Side-chain replacements in a minibinder against an Rha family transcriptional regulator

The target is an Rha family transcriptional regulator from Pseudomonadota, possibly a single domain of it, with the sequence: MTPLKKAIFVFGREHIAQAAGVSSPSLVSHWVRRGVPPKHCKAIEKATDGLVTAHDLRPDIFPTPDNLPTEVNQ

The starting design is a 76-residue minibinder: DPPPPNETEDEAEERLRKLVMRAFEERLGGGPLSVSEKRRHADAIWDAYNDVRASGLRSNSAQEAFIRRWVRRHLQ

The two are predicted to dock like this:
Amino acid sequence: MTPLKKAIFVFGREHIAQAAGVSSPSLVSHWVRRGVPPKHCKAIEKATDGLVTAHDLRPDIFPTPDNLPTEVNQ
Amino acid sequence: DPPPPNETEDEAEERLRKLVMRAFEERLGGGPLSVSEKRRHADAIWDAYNDVRASGLRSNSAQEAFIRRWVRRHLQ
Repeated sequence: MTPLKKAIFVFGREHIAQAAGVSSPSLVSHWVRRGVPPKHCKAIEKATDGLVTAHDLRPDIFPTPDNLPTEVNQ
Repeated sequence: DPPPPNETEDEAEERLRKLVMRAFEERLGGGPLSVSEKRRHADAIWDAYNDVRASGLRSNSAQEAFIRRWVRRHLQ
């Protein structure tokens, strides 16, 4: 999953793990294959300063609302 | 300095990540990048990674030289 891989590459697994409150950076690598648990998506979005959004991580869970501005200049 | 013969995909990615981040750190002041610096340069960092992978270079020294040249050309 490319959005999570980009976040890992830029910020590191430890940063993403800390944001999600998990003790093991290897769990973050597992999420690349399995998908990010929905409960961690907003924390990861915040920790990456919006580089990846919860929608980017789990579009099946976090759709972009059509009638609300959820993006700045995108 | 070829990569280890039993290197996993995750290990190869982390090794290359360290080379890329080292080049950006050296260009941008020599110390670890802050979260905001990483965010500001995130697209360039990701592009450098993709470009060195596409280069076909396999040794750490060749990859490092490629990335340092890439950073000099693209970070003005």

The site comprises a largely helical stretch of the target, where hydrophobic Phe9, Val10 and Phe11 are flanked by Lys5, Lys6, Arg13 and His15, and a loop bearing Asp49, Gly50 and Leu51. The binder meets it with helices 1 and 2. All structures and effects on binding described here are model predictions, not laboratory measurements. Each mutant is made from, and compared with, the best design so far. Residues belong to the binder unless assigned to the target.

1. The p.Glu14Gln, p.Val35Pro mutant is more likely to bind, by the model, and becomes the best design so far. Position 14 and Asp10 lose their salt bridges to target Arg13, but Pro35 rests against target His15, which valine only grazed. Arg17 adds a hydrogen bond to the backbone of target Val10, and Arg39 reaches target Phe11. Both replacements are carried forward, their separate contributions unknown.

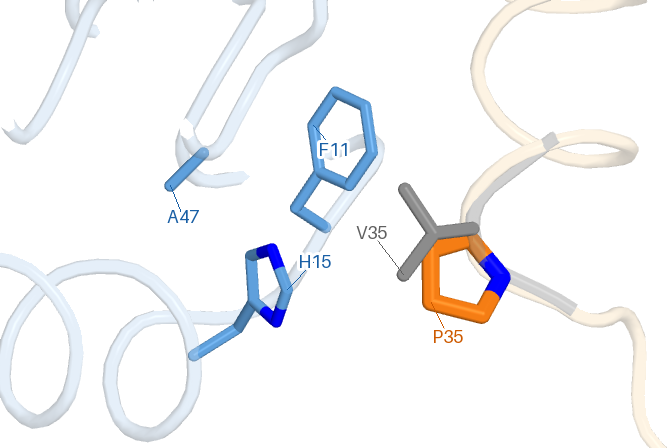
Replacement p.Val35Pro beside target Phe11, His15 and Ala47, with the old side chain gray, the new one orange and target residues blue. The close-ups each come from a single predicted structure, whose polar contacts are dashed; only those that persist from model to model count as bonds in the text.

2. Combining p.Pro35Leu, p.Arg39Phe and p.Ala42Leu makes predicted binding far less likely. The model cannot place this mutant reliably. Phenylalanine cannot reproduce the hydrogen bond from Arg39 to the backbone of target Asp49, and leucine may crowd the space Ala42 fills against target Val10 and Leu51.

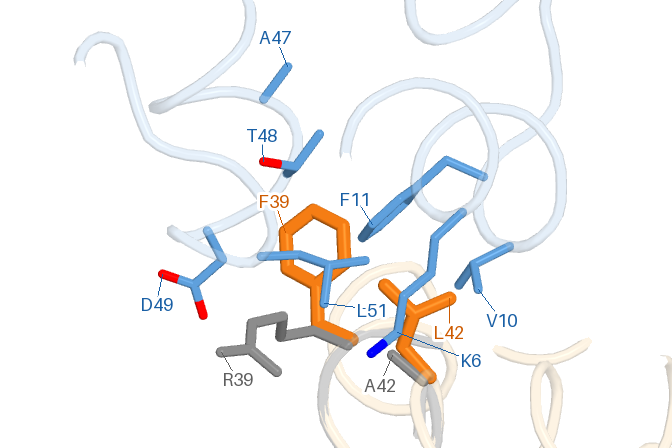
Replacements p.Arg39Phe and p.Ala42Leu, overlaid on the earlier pose, near target Val10, Asp49 and Leu51.

3. With p.Arg39Asn and p.Trp46Tyr, the model finds binding much less likely. Asn39 hydrogen-bonds to the backbone of target Thr48 and Asp49 but falls short of target Phe11. Tyr46 keeps target Phe9 and touches Met1, losing tryptophan's contacts with Lys5 and Lys6. Both smaller side chains may cover the site less well.

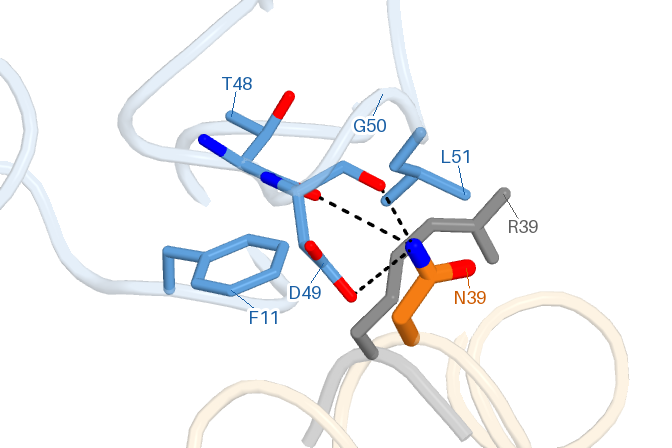
Replacement p.Arg39Asn with target Phe11, Thr48, Asp49 and Leu51.

4. The pair p.Arg39Tyr and p.Asp43Tyr sharply lowers the modelled likelihood of binding. Tyr39 lies against target Phe11 and Ala47 to Asp49 without arginine's backbone hydrogen bond. Tyr43 trades a salt bridge with target Lys6 for contact with target Leu51 and a bond to the Gly50 backbone. The new contacts apparently do not make up for the charged side chains.

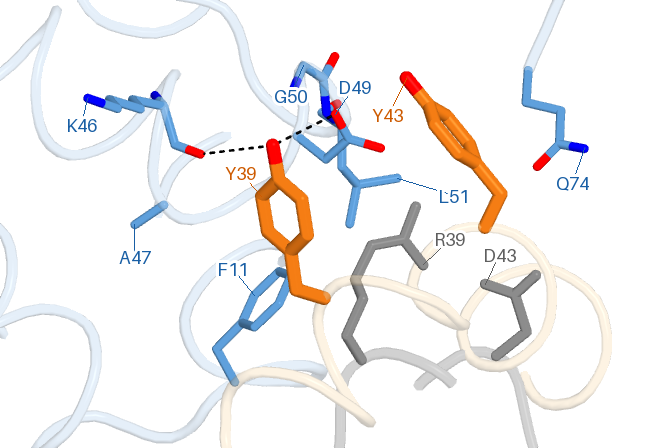
Replacements p.Arg39Tyr and p.Asp43Tyr with target Phe11, Asp49, Gly50 and Leu51.

5. A mutant carrying p.Arg39Glu, p.Asp43Gln and p.Ile45Thr is far less likely to bind, by the model. No dependable pose emerges. Plausibly, Glu39 repels target Asp49, Gln43 forfeits the charge pairing with target Lys6, and polar Thr45 suits target Phe9 and Val10 poorly.

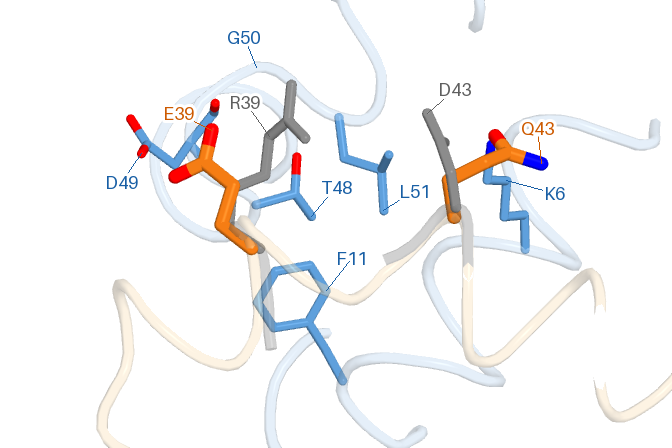
Replacements p.Arg39Glu and p.Asp43Gln, overlaid on the earlier pose, near target Lys6 and Asp49.

6. After p.Arg17Lys, p.Val20Met and p.Tyr49Asn, binding is predicted to be much less likely. All three positions still touch target Phe9. However, Arg17 hydrogen-bonds to the target backbone at Phe9 and Val10, whereas Lys17 does so only at Ile8. A lone amine may be a poor substitute for the branched guanidinium group, although the other replacements could contribute.

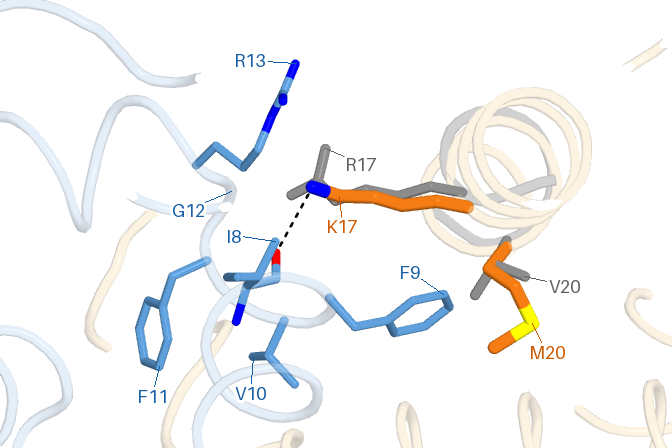
Replacements p.Arg17Lys and p.Val20Met with target Ile8, Phe9 and Val10.

7. Introducing p.Arg17Leu and p.Pro35Trp leaves the design far less likely to bind in the model. Leu17 touches target Phe9, but its side chain cannot donate hydrogen bonds, a probable cost. Position 35 exchanges target His15 for Phe11 and Asp49, while Arg39 stops packing against the latter.

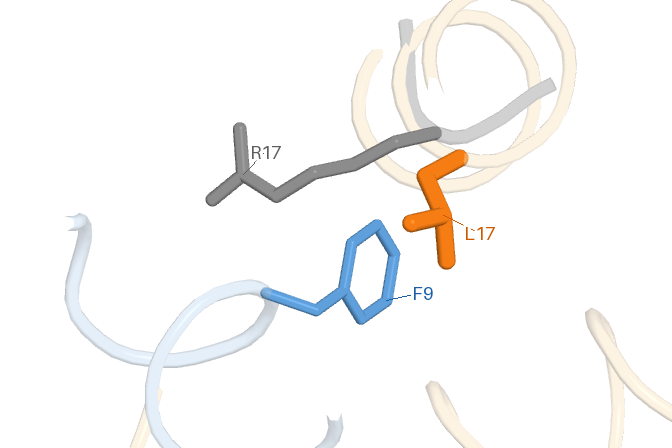
Replacement p.Arg17Leu beside target Phe9, with the earlier binder overlaid on the new pose.

8. For p.Arg17Ile with p.Ile45Leu, the computed chance of binding falls steeply. Both keep target Phe9, but position 17 loses its backbone bonds and position 45 loses target Val10. Glu13 and Val20 also leave target Phe9. Hydrophobic character alone seems insufficient here.

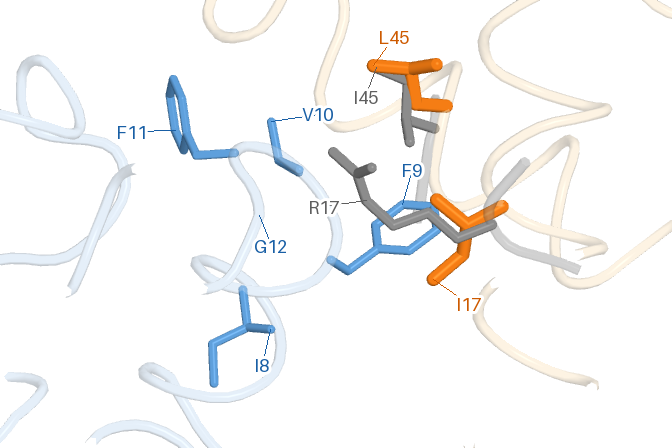
Replacements p.Arg17Ile and p.Ile45Leu with target Phe9 and Val10.

9. The p.Arg17Lys, p.Lys38Tyr, p.Trp46Gln mutant is much less likely to bind, according to the model. Its placement is too uncertain to assign contacts. Removing both the Arg17 guanidinium and the ring that covers target Lys5, Lys6 and Phe9 may be responsible.

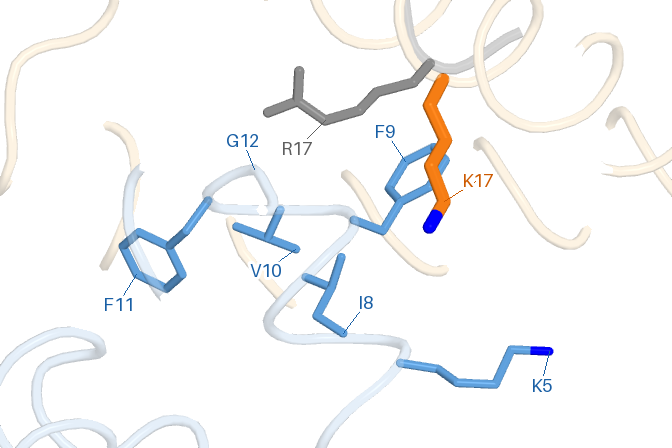
Replacement p.Arg17Lys, overlaid on the earlier pose, near target Ile8, Phe9 and Val10.

10. Together, p.Glu13Leu, p.Lys38Leu and p.Arg39Ser make predicted binding less likely. Leu13 keeps target Phe9 and adds Lys5, while Leu38 keeps target Phe11 and loses Val10. Ser39 hydrogen-bonds to target Asp49 but lacks arginine's backbone bond and its contact with target Leu51. A restored salt bridge from Asp10 to target Arg13 evidently does not compensate.

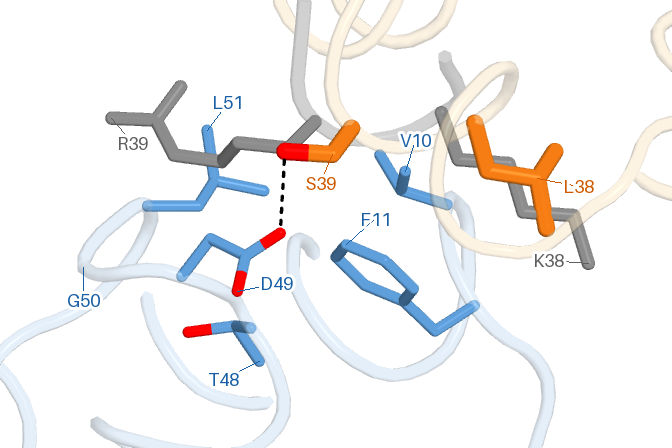
Replacements p.Arg39Ser and p.Lys38Leu with target Val10, Phe11, Asp49 and Leu51.

11. With p.Met21Ile, p.Lys38Phe and p.Asp43Tyr, modelled binding becomes far less likely. Position 21 remains marginal, and Phe38 preserves contact with target Val10 and Phe11. Tyr43 touches target Leu51 instead of pairing with Lys6, and Arg39 loses its backbone bond to target Asp49. These polar losses are a plausible cause.

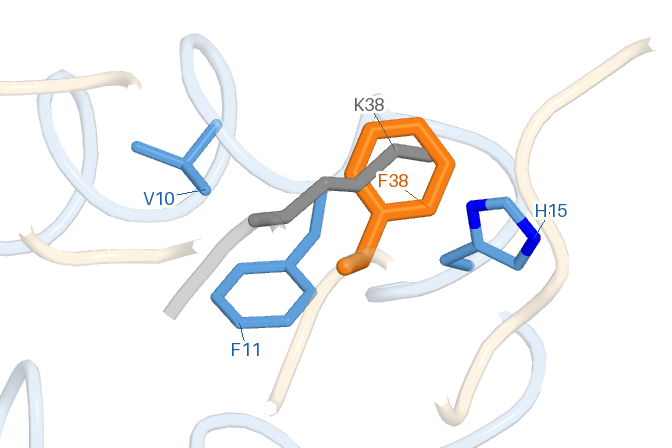
Replacement p.Lys38Phe with target Val10, Phe11 and His15.

12. The model rates the p.Glu7Asp, p.Lys38Arg, p.Trp46Tyr mutant much less likely to bind. Loop position 7 makes no lasting contact, and Arg38 gains a bond to the backbone of target Phe11. Tyr46, however, loses target Lys5 and Phe9, and Arg17 loses its bond to target Val10. Alongside mutant 3, this suggests that tryptophan's larger ring matters.

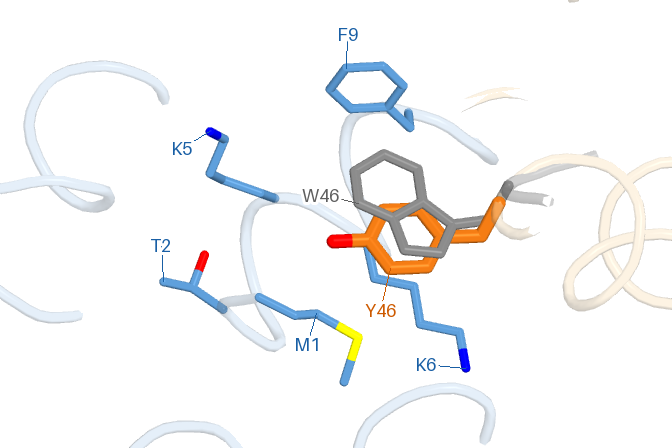
Replacement p.Trp46Tyr with target Met1, Lys5, Lys6 and Phe9.

13. Replacements p.Arg17Gln, p.Ala42Val and p.Tyr49Met greatly reduce the predicted likelihood of binding. The pose shifts, Gln17 makes no backbone bonds, and Met49 disengages from target Phe9. Val42 leaves target Leu51 and reaches Lys6 and Phe9, so its bulk may help displace the binder.

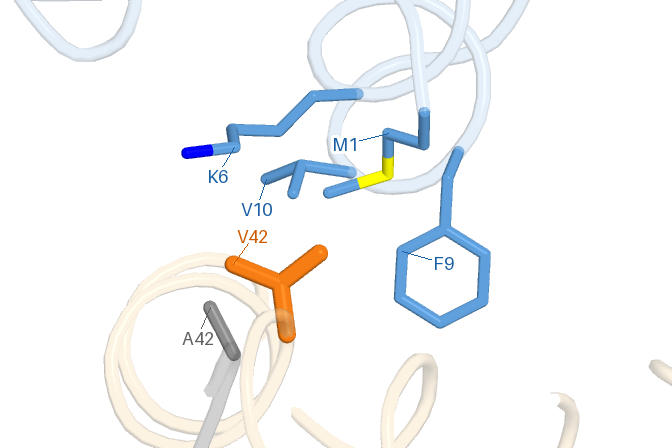
Replacement p.Ala42Val near target Lys6, Phe9 and Val10, with the earlier binder overlaid on the new pose.

14. Pairing p.Arg17Gly with p.Ile45Thr gives a design far less likely to bind, by the model. Glycine loses arginine's hydrogen bonds and scarcely reaches target Phe9, while Thr45 keeps target Phe9 but not Val10. Both replacements probably leave this hydrophobic patch less covered.

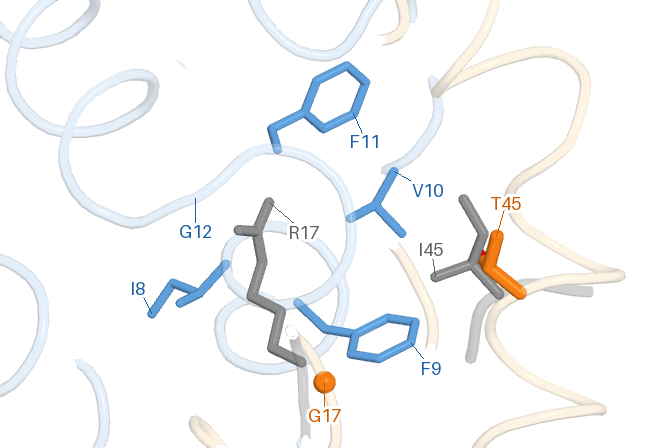
Replacements p.Arg17Gly and p.Ile45Thr with target Phe9 and Val10.

15. The p.Pro35Val, p.Lys38Leu, p.Asp47Ala mutant is predicted to be about as likely to bind as the best design so far, which is retained. Val35 only brushes target His15, Leu38 keeps target Phe11 but not Val10, and position 47 stays out of steady contact. Positions 35 and 38 appear tolerant, though a renewed salt bridge from Asp10 to target Arg13 could mask losses.

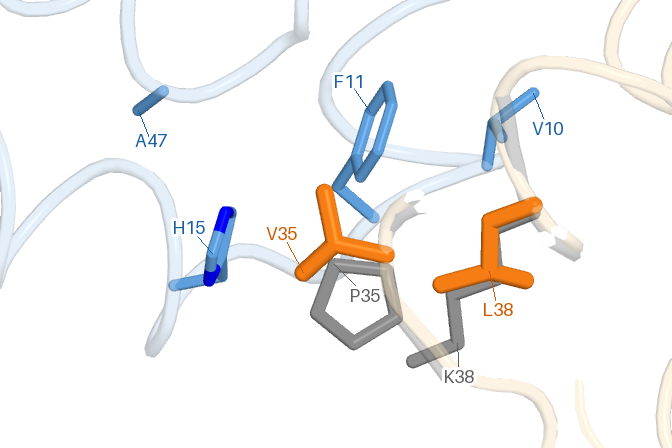
Replacements p.Lys38Leu and p.Pro35Val with target Val10, Phe11 and His15.

16. With p.Asp10Tyr and p.Tyr49Glu, binding is much less likely in the model. Neither residue at position 10 holds a steady contact. The binder docks differently, with Glu49 pairing with target Arg58 close to the like-charged Asp60. A carboxylate is presumably ill suited to tyrosine's former place against target Phe9.

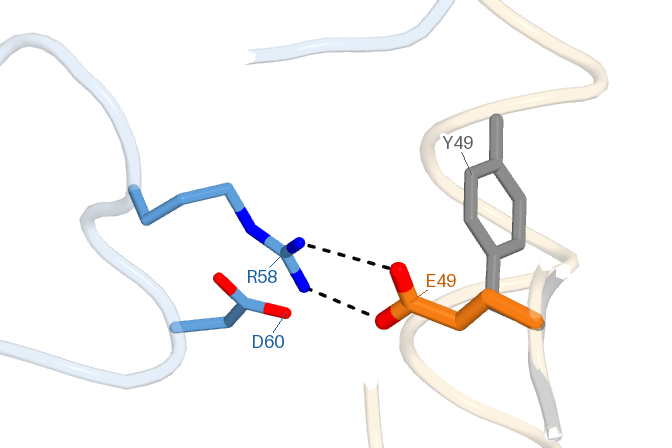
Replacement p.Tyr49Glu near target Arg58 and Asp60, with the earlier binder overlaid on the new pose.

17. Combining p.Asn6Asp, p.Tyr49Arg and p.Ser61Ala makes binding more likely, by the model, and all three are kept. Positions 6 (loop) and 61 (helix 3) have no lasting target contact before or after. Arg49 still lies against target Phe9, perhaps through a cation–π interaction, despite the nearby positive charge of target Lys5. Gln14 now touches target Arg13, Leu16 meets target Phe9, and Arg17 adds a bond to the backbone of target Ile8. No single replacement can be credited.

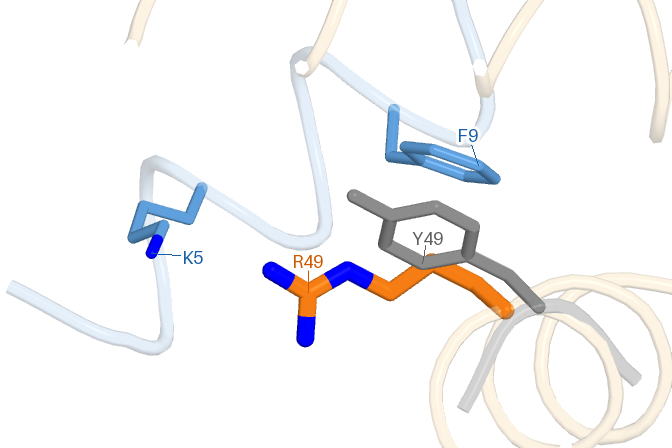
Replacement p.Tyr49Arg with target Lys5 and Phe9.

Mutant 17 is the best overall, with a confidently predicted interface. It carries p.Asn6Asp, p.Glu14Gln, p.Val35Pro, p.Tyr49Arg and p.Ser61Ala: DPPPPDETEDEAEQRLRKLVMRAFEERLGGGPLSPSEKRRHADAIWDARNDVRASGLRSNAAQEAFIRRWVRRHLQ

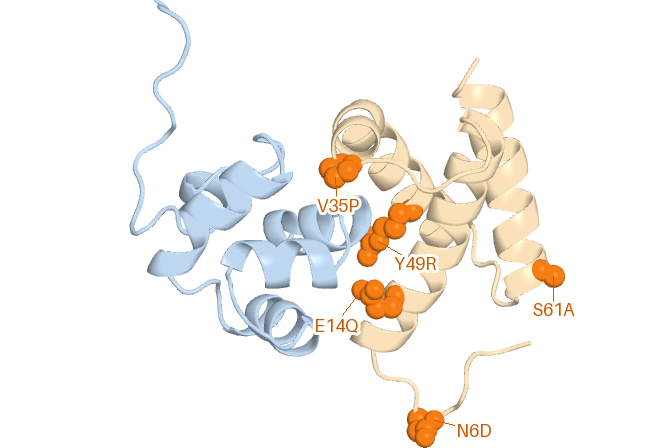
The final complex, with the target pale blue, the binder pale orange and side chains that differ from the start as orange spheres.

The predictions favor a binder that surrounds target Phe9 and Val10 while hydrogen-bonding to nearby backbone, although preferences for single positions are inferred from combined replacements. Arginine is favored at 17, for the backbone of target Ile8 to Val10, and at 39, for that of target Asp49. Small Ala42, branched Ile45 and broad, aromatic Trp46 supply packing, and acidic Asp43 pairs with target Lys6. Position 49 suits arginine or tyrosine, each offering a flat group to target Phe9, while 35 and 38 allow some variation. The predictions disfavor replacing Arg17 or Arg39, enlarging Ala42, removing the charge at 43, shrinking Trp46 or placing an acid at 49.